# A nanobody against SH3 domain-binding glutamic acid-rich-like protein

The surface that this nanobody covered on SH3 domain-binding glutamic acid-rich-like protein consisted mostly of loops, bordered by helices. It offered exposed backbone, hydrophobic side chains and a cluster of charges.

Target sequence: MVVRVFIASSSGFVAIKKKQQDVVRFLEANKIEFEEVDITMSEEQRQWMYKNIPPEKKPAQGNPLPPQIFSGDRYCGDYDSFFEAKESNTVFSFLGLKPRLTSKGLHPKGWLTQRKSAH

Starting binder: QVQLVESGGGLVQAGGSLRLSCAASGFTSLPYTMGWYRQAPGKQRELVAAISSGGTITYADFVKGRFTISRGNAKNTVYLQMNSLSVEDTAVYYCATIILDYSRNVFYDYWGQGTQVTVSS

Predicted structure:
Amino acid sequence: MVVRVFIASSSGFVAIKKKQQDVVRFLEANKIEFEEVDITMSEEQRQWMYKNIPPEKKPAQGNPLPPQIFSGDRYCGDYDSFFEAKESNTVFSFLGLKPRLTSKGLHPKGWLTQRKSAH
Amino acid sequence: QVQLVESGGGLVQAGGSLRLSCAASGFTSLPYTMGWYRQAPGKQRELVAAISSGGTITYADFVKGRFTISRGNAKNTVYLQMNSLSVEDTAVYYCATIILDYSRNVFYDYWGQGTQVTVSS
């Protein structure tokens, strides 16, 4: 699963650019594999993003502002959701990734099974 | 209720120039980015150039300095000066705008009807 960060490079607004960069910098600093998807460059990708955000997470009118974060095809959330996950140290769970400290012998469903598998 | 009307398209010889205009009506005072996309037969619509209400400009890589986007004074009008045209530039050119509503955490996009640009060799 590759994390995808949907961005708008032509926004011209410092606040959107800062939010997009905050997400990207965090992923880079934590060595999380990701790709940037620039919806300014592709109408197809813009439409895919809108279609693949769950209906209950969509605004009543208009399109959700970038950044929008996916893990593969699964919607993770917007900047506010990412920020809350970052403040609560739950970003890996937010992204559907294993906690980086659990790699000492864990699998996707639960990190304790590797310790149990020694039994 | 934003409406966008393109003009300035037509037939031009390779190496020639055209100037596209896009006039917008129904704009609010909200921040926006306005620009040009193009669609050649059998291809996806792609960005050509965009300019934000704050003056930030973006060009697609294929522009390579041949096109210049600008904004009219006091008017919601955007221009695309296209120089050194080649047959690969033949497409329908669309004016588009993205309007940002930070208070509702959304954006809206609006499209013109398109204007045909045909470059003959």

All structures and changes in binding came from computation, not experiment. Numbering is sequential along each chain rather than by an antibody scheme, and residues belong to the binder unless marked as the target's.

## CDR3 and the target's loops

Trial 1 modified the binder through P31V, Y102H and Y108W, and predicted affinity fell sharply. P31 in CDR1 had grazed target F13, while in CDR3, Y102 had rested on target I16 and L65, and Y108 on target Q61 and G62. The variant could not be placed reliably, and no single swap could be blamed.

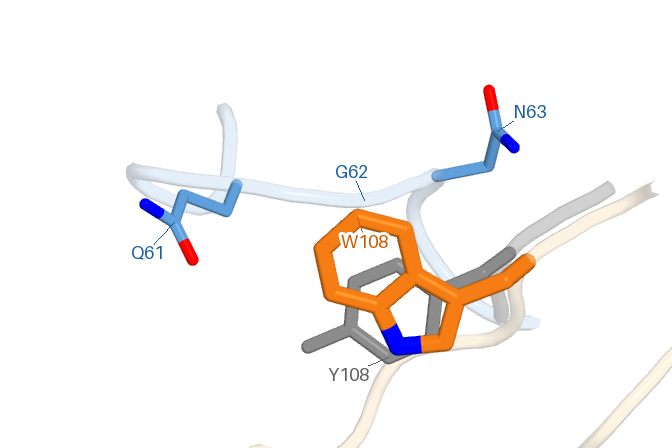
Y108W beside target Q61, G62 and N63, with the old side chain gray, the new one orange and target residues blue. Throughout, dashed lines are the polar contacts of just the one model drawn; the text follows the consensus of the predictions, so the two can differ.

Trial 2 assessed N105G, whose modelled binding was on par with that of the running best, still the starting design. Glycine lost the backbone hydrogen bond to target L65, while Y102 gained contact with target A15. The asparagine side chain appeared dispensable.

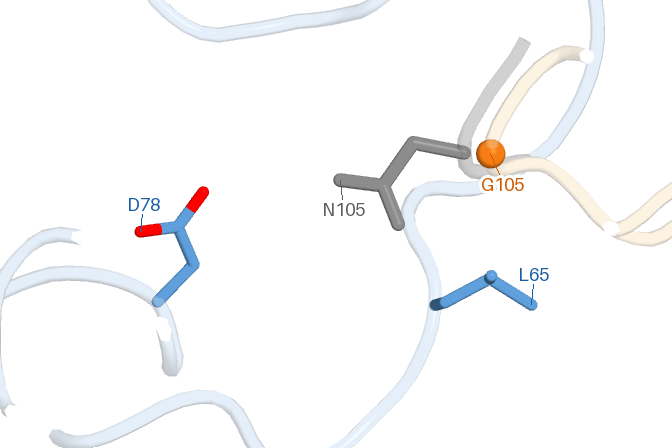
N105G with target L65 and D78.

Trial 3 introduced Y102V and Y108N, and predicted affinity worsened greatly. No dependable pose emerged. Both aromatic rings had given way to smaller side chains, which plausibly covered less of target I16 and L65 at one site and target Q61 and G62 at the other.

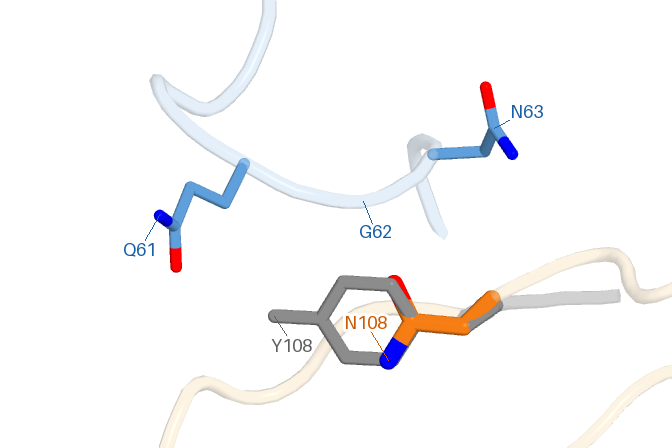
Y108N with target Q61, G62 and N63.

What Y102P, V106T and D109Y produced in trial 4 was weaker predicted binding. Proline lost the tyrosine's hold on target I16 and L65. Threonine, shaped like valine but more polar, kept target P59 and released target G62 and N63. The salt bridge from D109 to target R46 also vanished, leaving several possible causes.

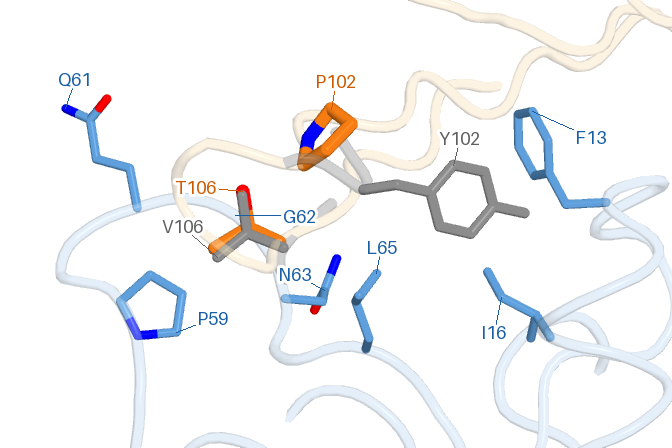
V106T and Y102P with target I16, P59, G62, N63 and L65.

Given L100R in trial 5, binding was expected to be greatly diminished. Leucine had lain against target F13, and the arginine variant found no convincing placement. A long, charged side chain probably suited this hydrophobic patch poorly.

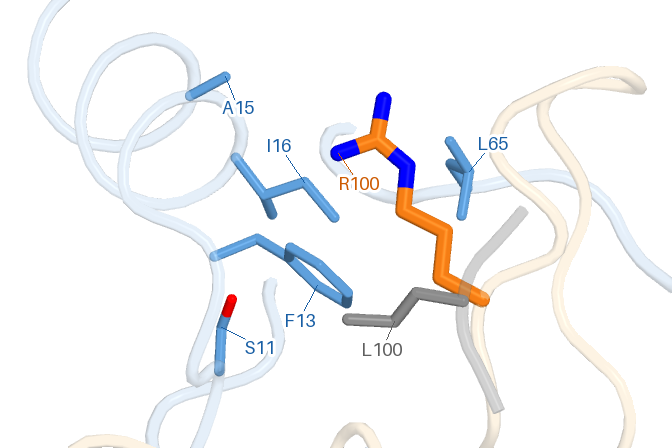
L100R with target F13, I16 and L65.

## Around target S11, R46 and L65

With S52T and D109Y in trial 6, predicted binding was comparable. Position 52 in CDR2 only brushed target G12 before and after, while Y109 traded the salt bridge with target R46 for a glancing contact with target N63. That bridge therefore seemed inessential, which pointed toward positions 102 and 106 as the source of the loss in trial 4.

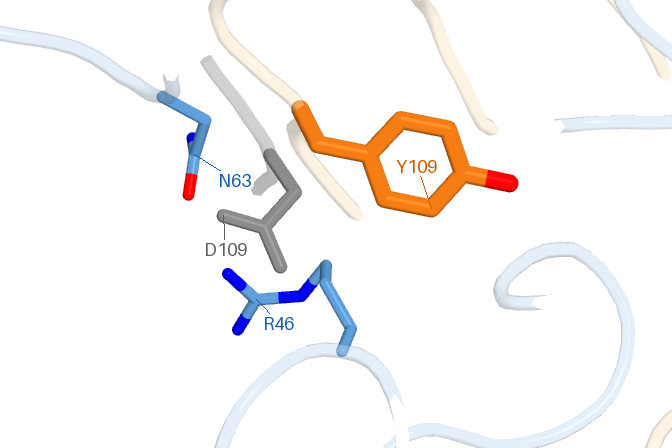
D109Y with target R46 and N63.

Trial 7 altered the binder through N105Q, and computed affinity held steady. Glutamine leaned on target L65 in place of the backbone hydrogen bond, and Y102 again reached target A15. Neither lengthening nor removing this side chain had mattered much, and the starting design remained the running best.

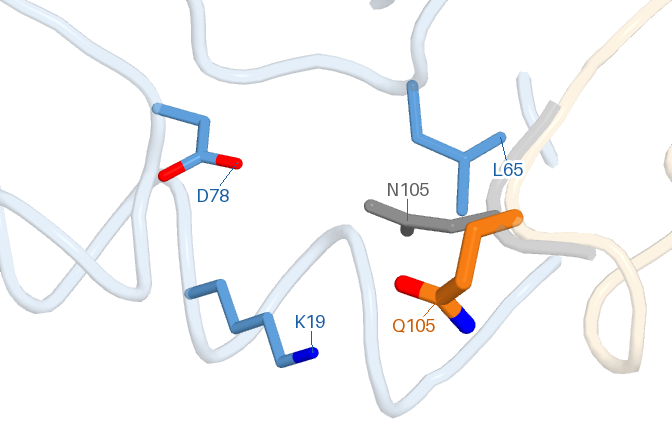
N105Q with target K19, L65 and D78.

Trial 8 examined T33I in CDR1, whose predicted binding was stronger than that of the running best. Threonine had hydrogen-bonded to the backbone of target S11, whereas isoleucine packed against that residue. A hydroxyl must give up water to form such a bond, so a larger nonpolar surface may have been worth more. T33I was carried forward.

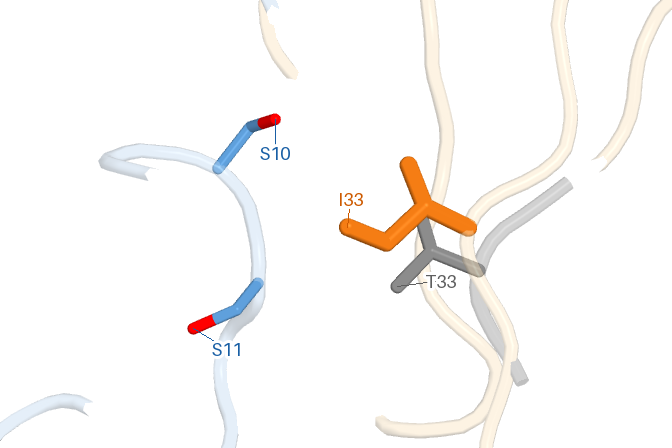
T33I with target S10 and S11.

## CDR3 between target F13 and R46

Trial 9 brought L100I and N105G, and predicted affinity was maintained. Isoleucine preserved the contact with target F13, consistent with a need for hydrophobic character more than an exact shape. G105 made a backbone hydrogen bond to target L65, which N105 only skimmed in the running best. The pair was not kept.

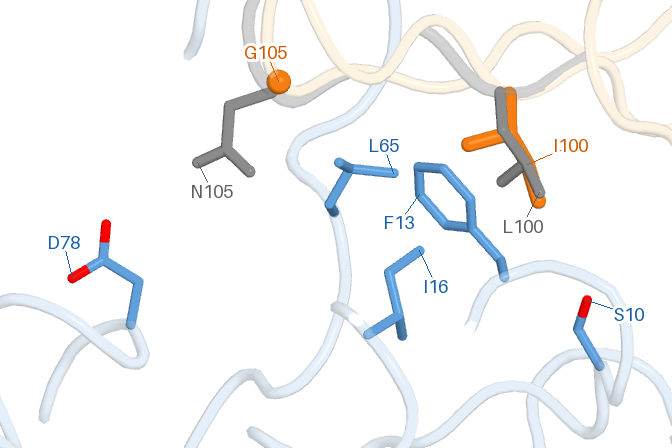
L100I and N105G with target F13, I16 and L65.

What I98S produced in trial 10 was much weaker modelled binding. Isoleucine had pressed against target R46, and serine made no lasting contact. The binder shifted, pulling Y102 off target F13 and I16, and F107 off target I39. This suggested that the bulk of I98 helped position the rest of CDR3.

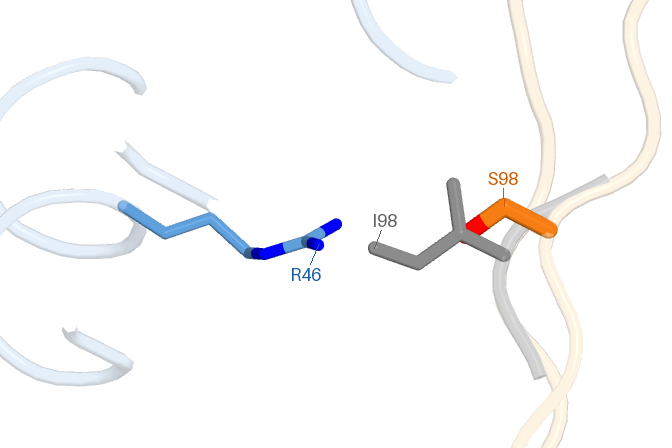
I98S with target R46.

Given S53V, F107W and D109S in trial 11, binding was expected to diminish. Valine settled more fully against target F13, but serine lost the salt bridge to target R46, and framework W111 left target E43. Tryptophan at 107 kept the hydrogen bonds to target N63 and added one to the backbone of target P64, yet lost phenylalanine's contacts with target I39, M49 and P66. The larger ring may have fitted that hydrophobic site badly, although its effect was not isolated.

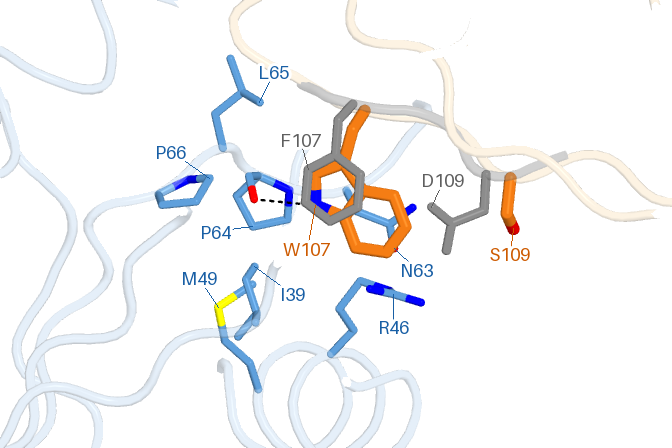
F107W and D109S with target I39, R46, M49, N63, P64 and P66.

## The three CDRs and the loop from target S10 to F13

With T56Y in trial 12, binding was predicted to be comparable. Tyrosine lay against target S10 and G12, which threonine had scarcely reached, and T58 gained a hydrogen bond to target S10. The contacts did not explain why these additions brought no benefit, and the swap was not retained.

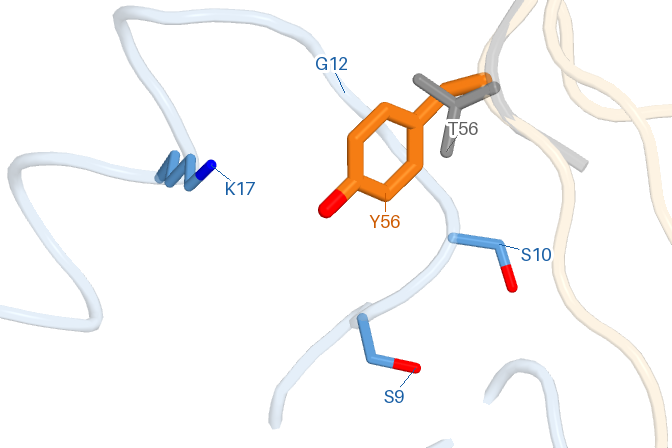
T56Y with target S9, S10, G12 and K17.

Trial 13 changed the binder through G54S and D109E, and its predicted affinity rose. Serine made firmer contact with target F13 than glycine had. The longer glutamate kept both the packing and the salt bridge with target R46, although it came near the like charge of target E43. Either swap could have supplied the gain, and both joined T33I in the running best.

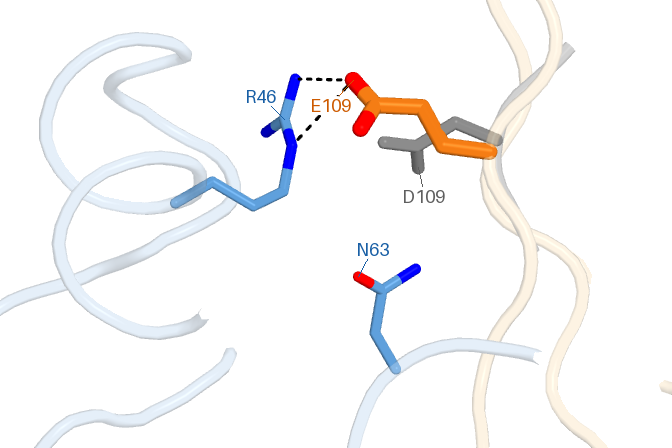
D109E with target R46 and N63.

Trial 14 assessed T56I, Y102F and N105G together, and computed binding was stronger than that of the running best. Isoleucine closed onto target S10. Phenylalanine kept target I16 and L65 and exchanged target A15 for target F13, while L100 lost target I16. Glycine gave up packing against target L65 but retained the backbone hydrogen bond. A ring without a hydroxyl plausibly suited the hydrophobic patch, but the credit could not be divided. All three swaps were carried forward.

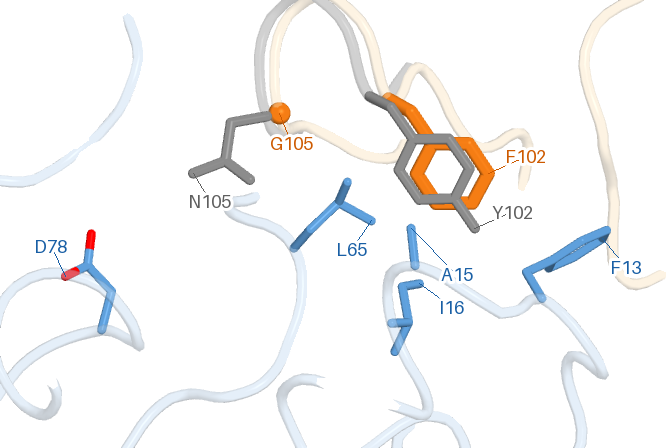
Y102F and N105G with target F13, A15, I16 and L65.

Trial 15 introduced S29D, and predicted affinity was maintained. Neither side chain engaged the target consistently, so the new charge in CDR1 probably lay outside the interface. The running best was unchanged.

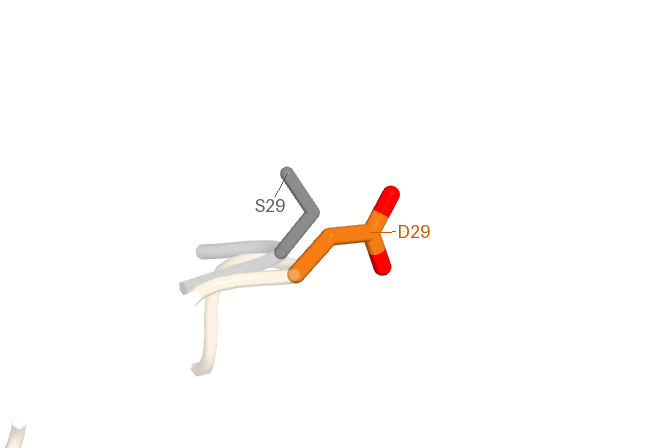
S29D, with no target residue close enough to be drawn.

What I33N and F102V produced in trial 16 was far weaker predicted binding. I33 had rested on target S11 and T40, and F102 on target F13, I16 and L65, but the variant had no trustworthy pose. Added polarity at 33, the missing ring at 102, or both could have been responsible.

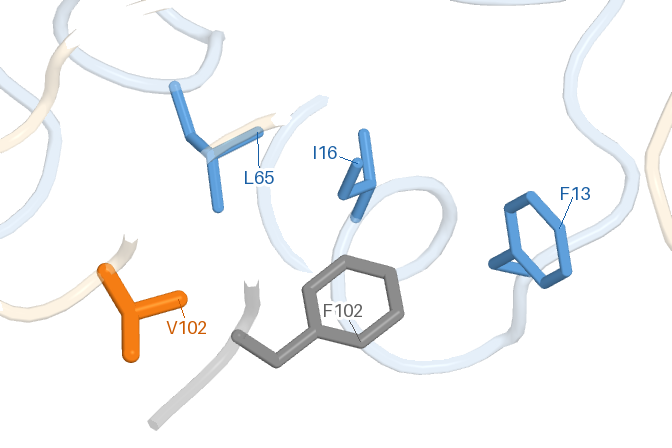
F102V laid onto the earlier design's pose, with target F13, I16 and L65.

## The whole interface

The overall best design came from trial 14 and carried T33I, G54S, T56I, Y102F, N105G and D109E. Its predicted binding was far better than that of the starting design, and its interface was modelled with moderate confidence.

Final binder: QVQLVESGGGLVQAGGSLRLSCAASGFTSLPYIMGWYRQAPGKQRELVAAISSSGIITYADFVKGRFTISRGNAKNTVYLQMNSLSVEDTAVYYCATIILDFSRGVFYEYWGQGTQVTVSS

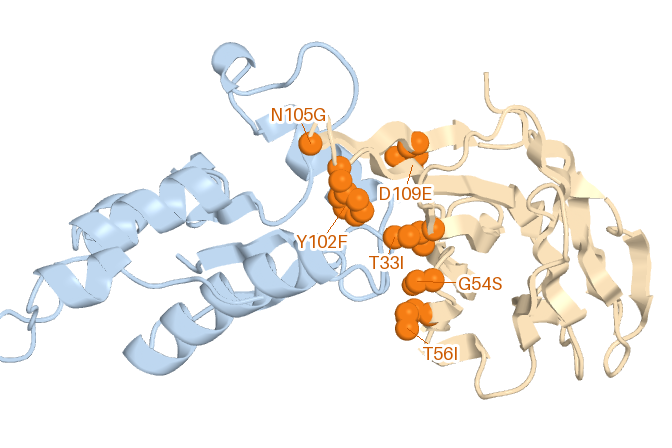
The final complex, with the target pale blue, the binder pale orange and the side chains that differ from the start as orange spheres.

The predictions favored a largely hydrophobic CDR3: isoleucine at 98 against target R46, leucine or isoleucine at 100 on target F13, and phenylalanine or tyrosine at 102 over target I16 and L65. The best design also kept F107 beside target I39 and M49, and V106 and Y108 along the target loop from P59 to N63. The evidence for 102 and for 106 to 108 came only from combined swaps.

Near the target's S10 to F13 loop, the predictions favored isoleucine at 33 and, as parts of combinations, serine at 54 and isoleucine at 56. Glutamate at 109 paired with target R46, although a salt bridge there seemed optional, and positions 29 and 105 tolerated the swaps tried. Framework Y37, R45 and L47 met target T40, E43 and M41, respectively, but were never varied. The predictions argued against arginine at 100 and serine at 98 and, less directly, against losing the six-membered aromatic ring at 102 or enlarging the one at 107.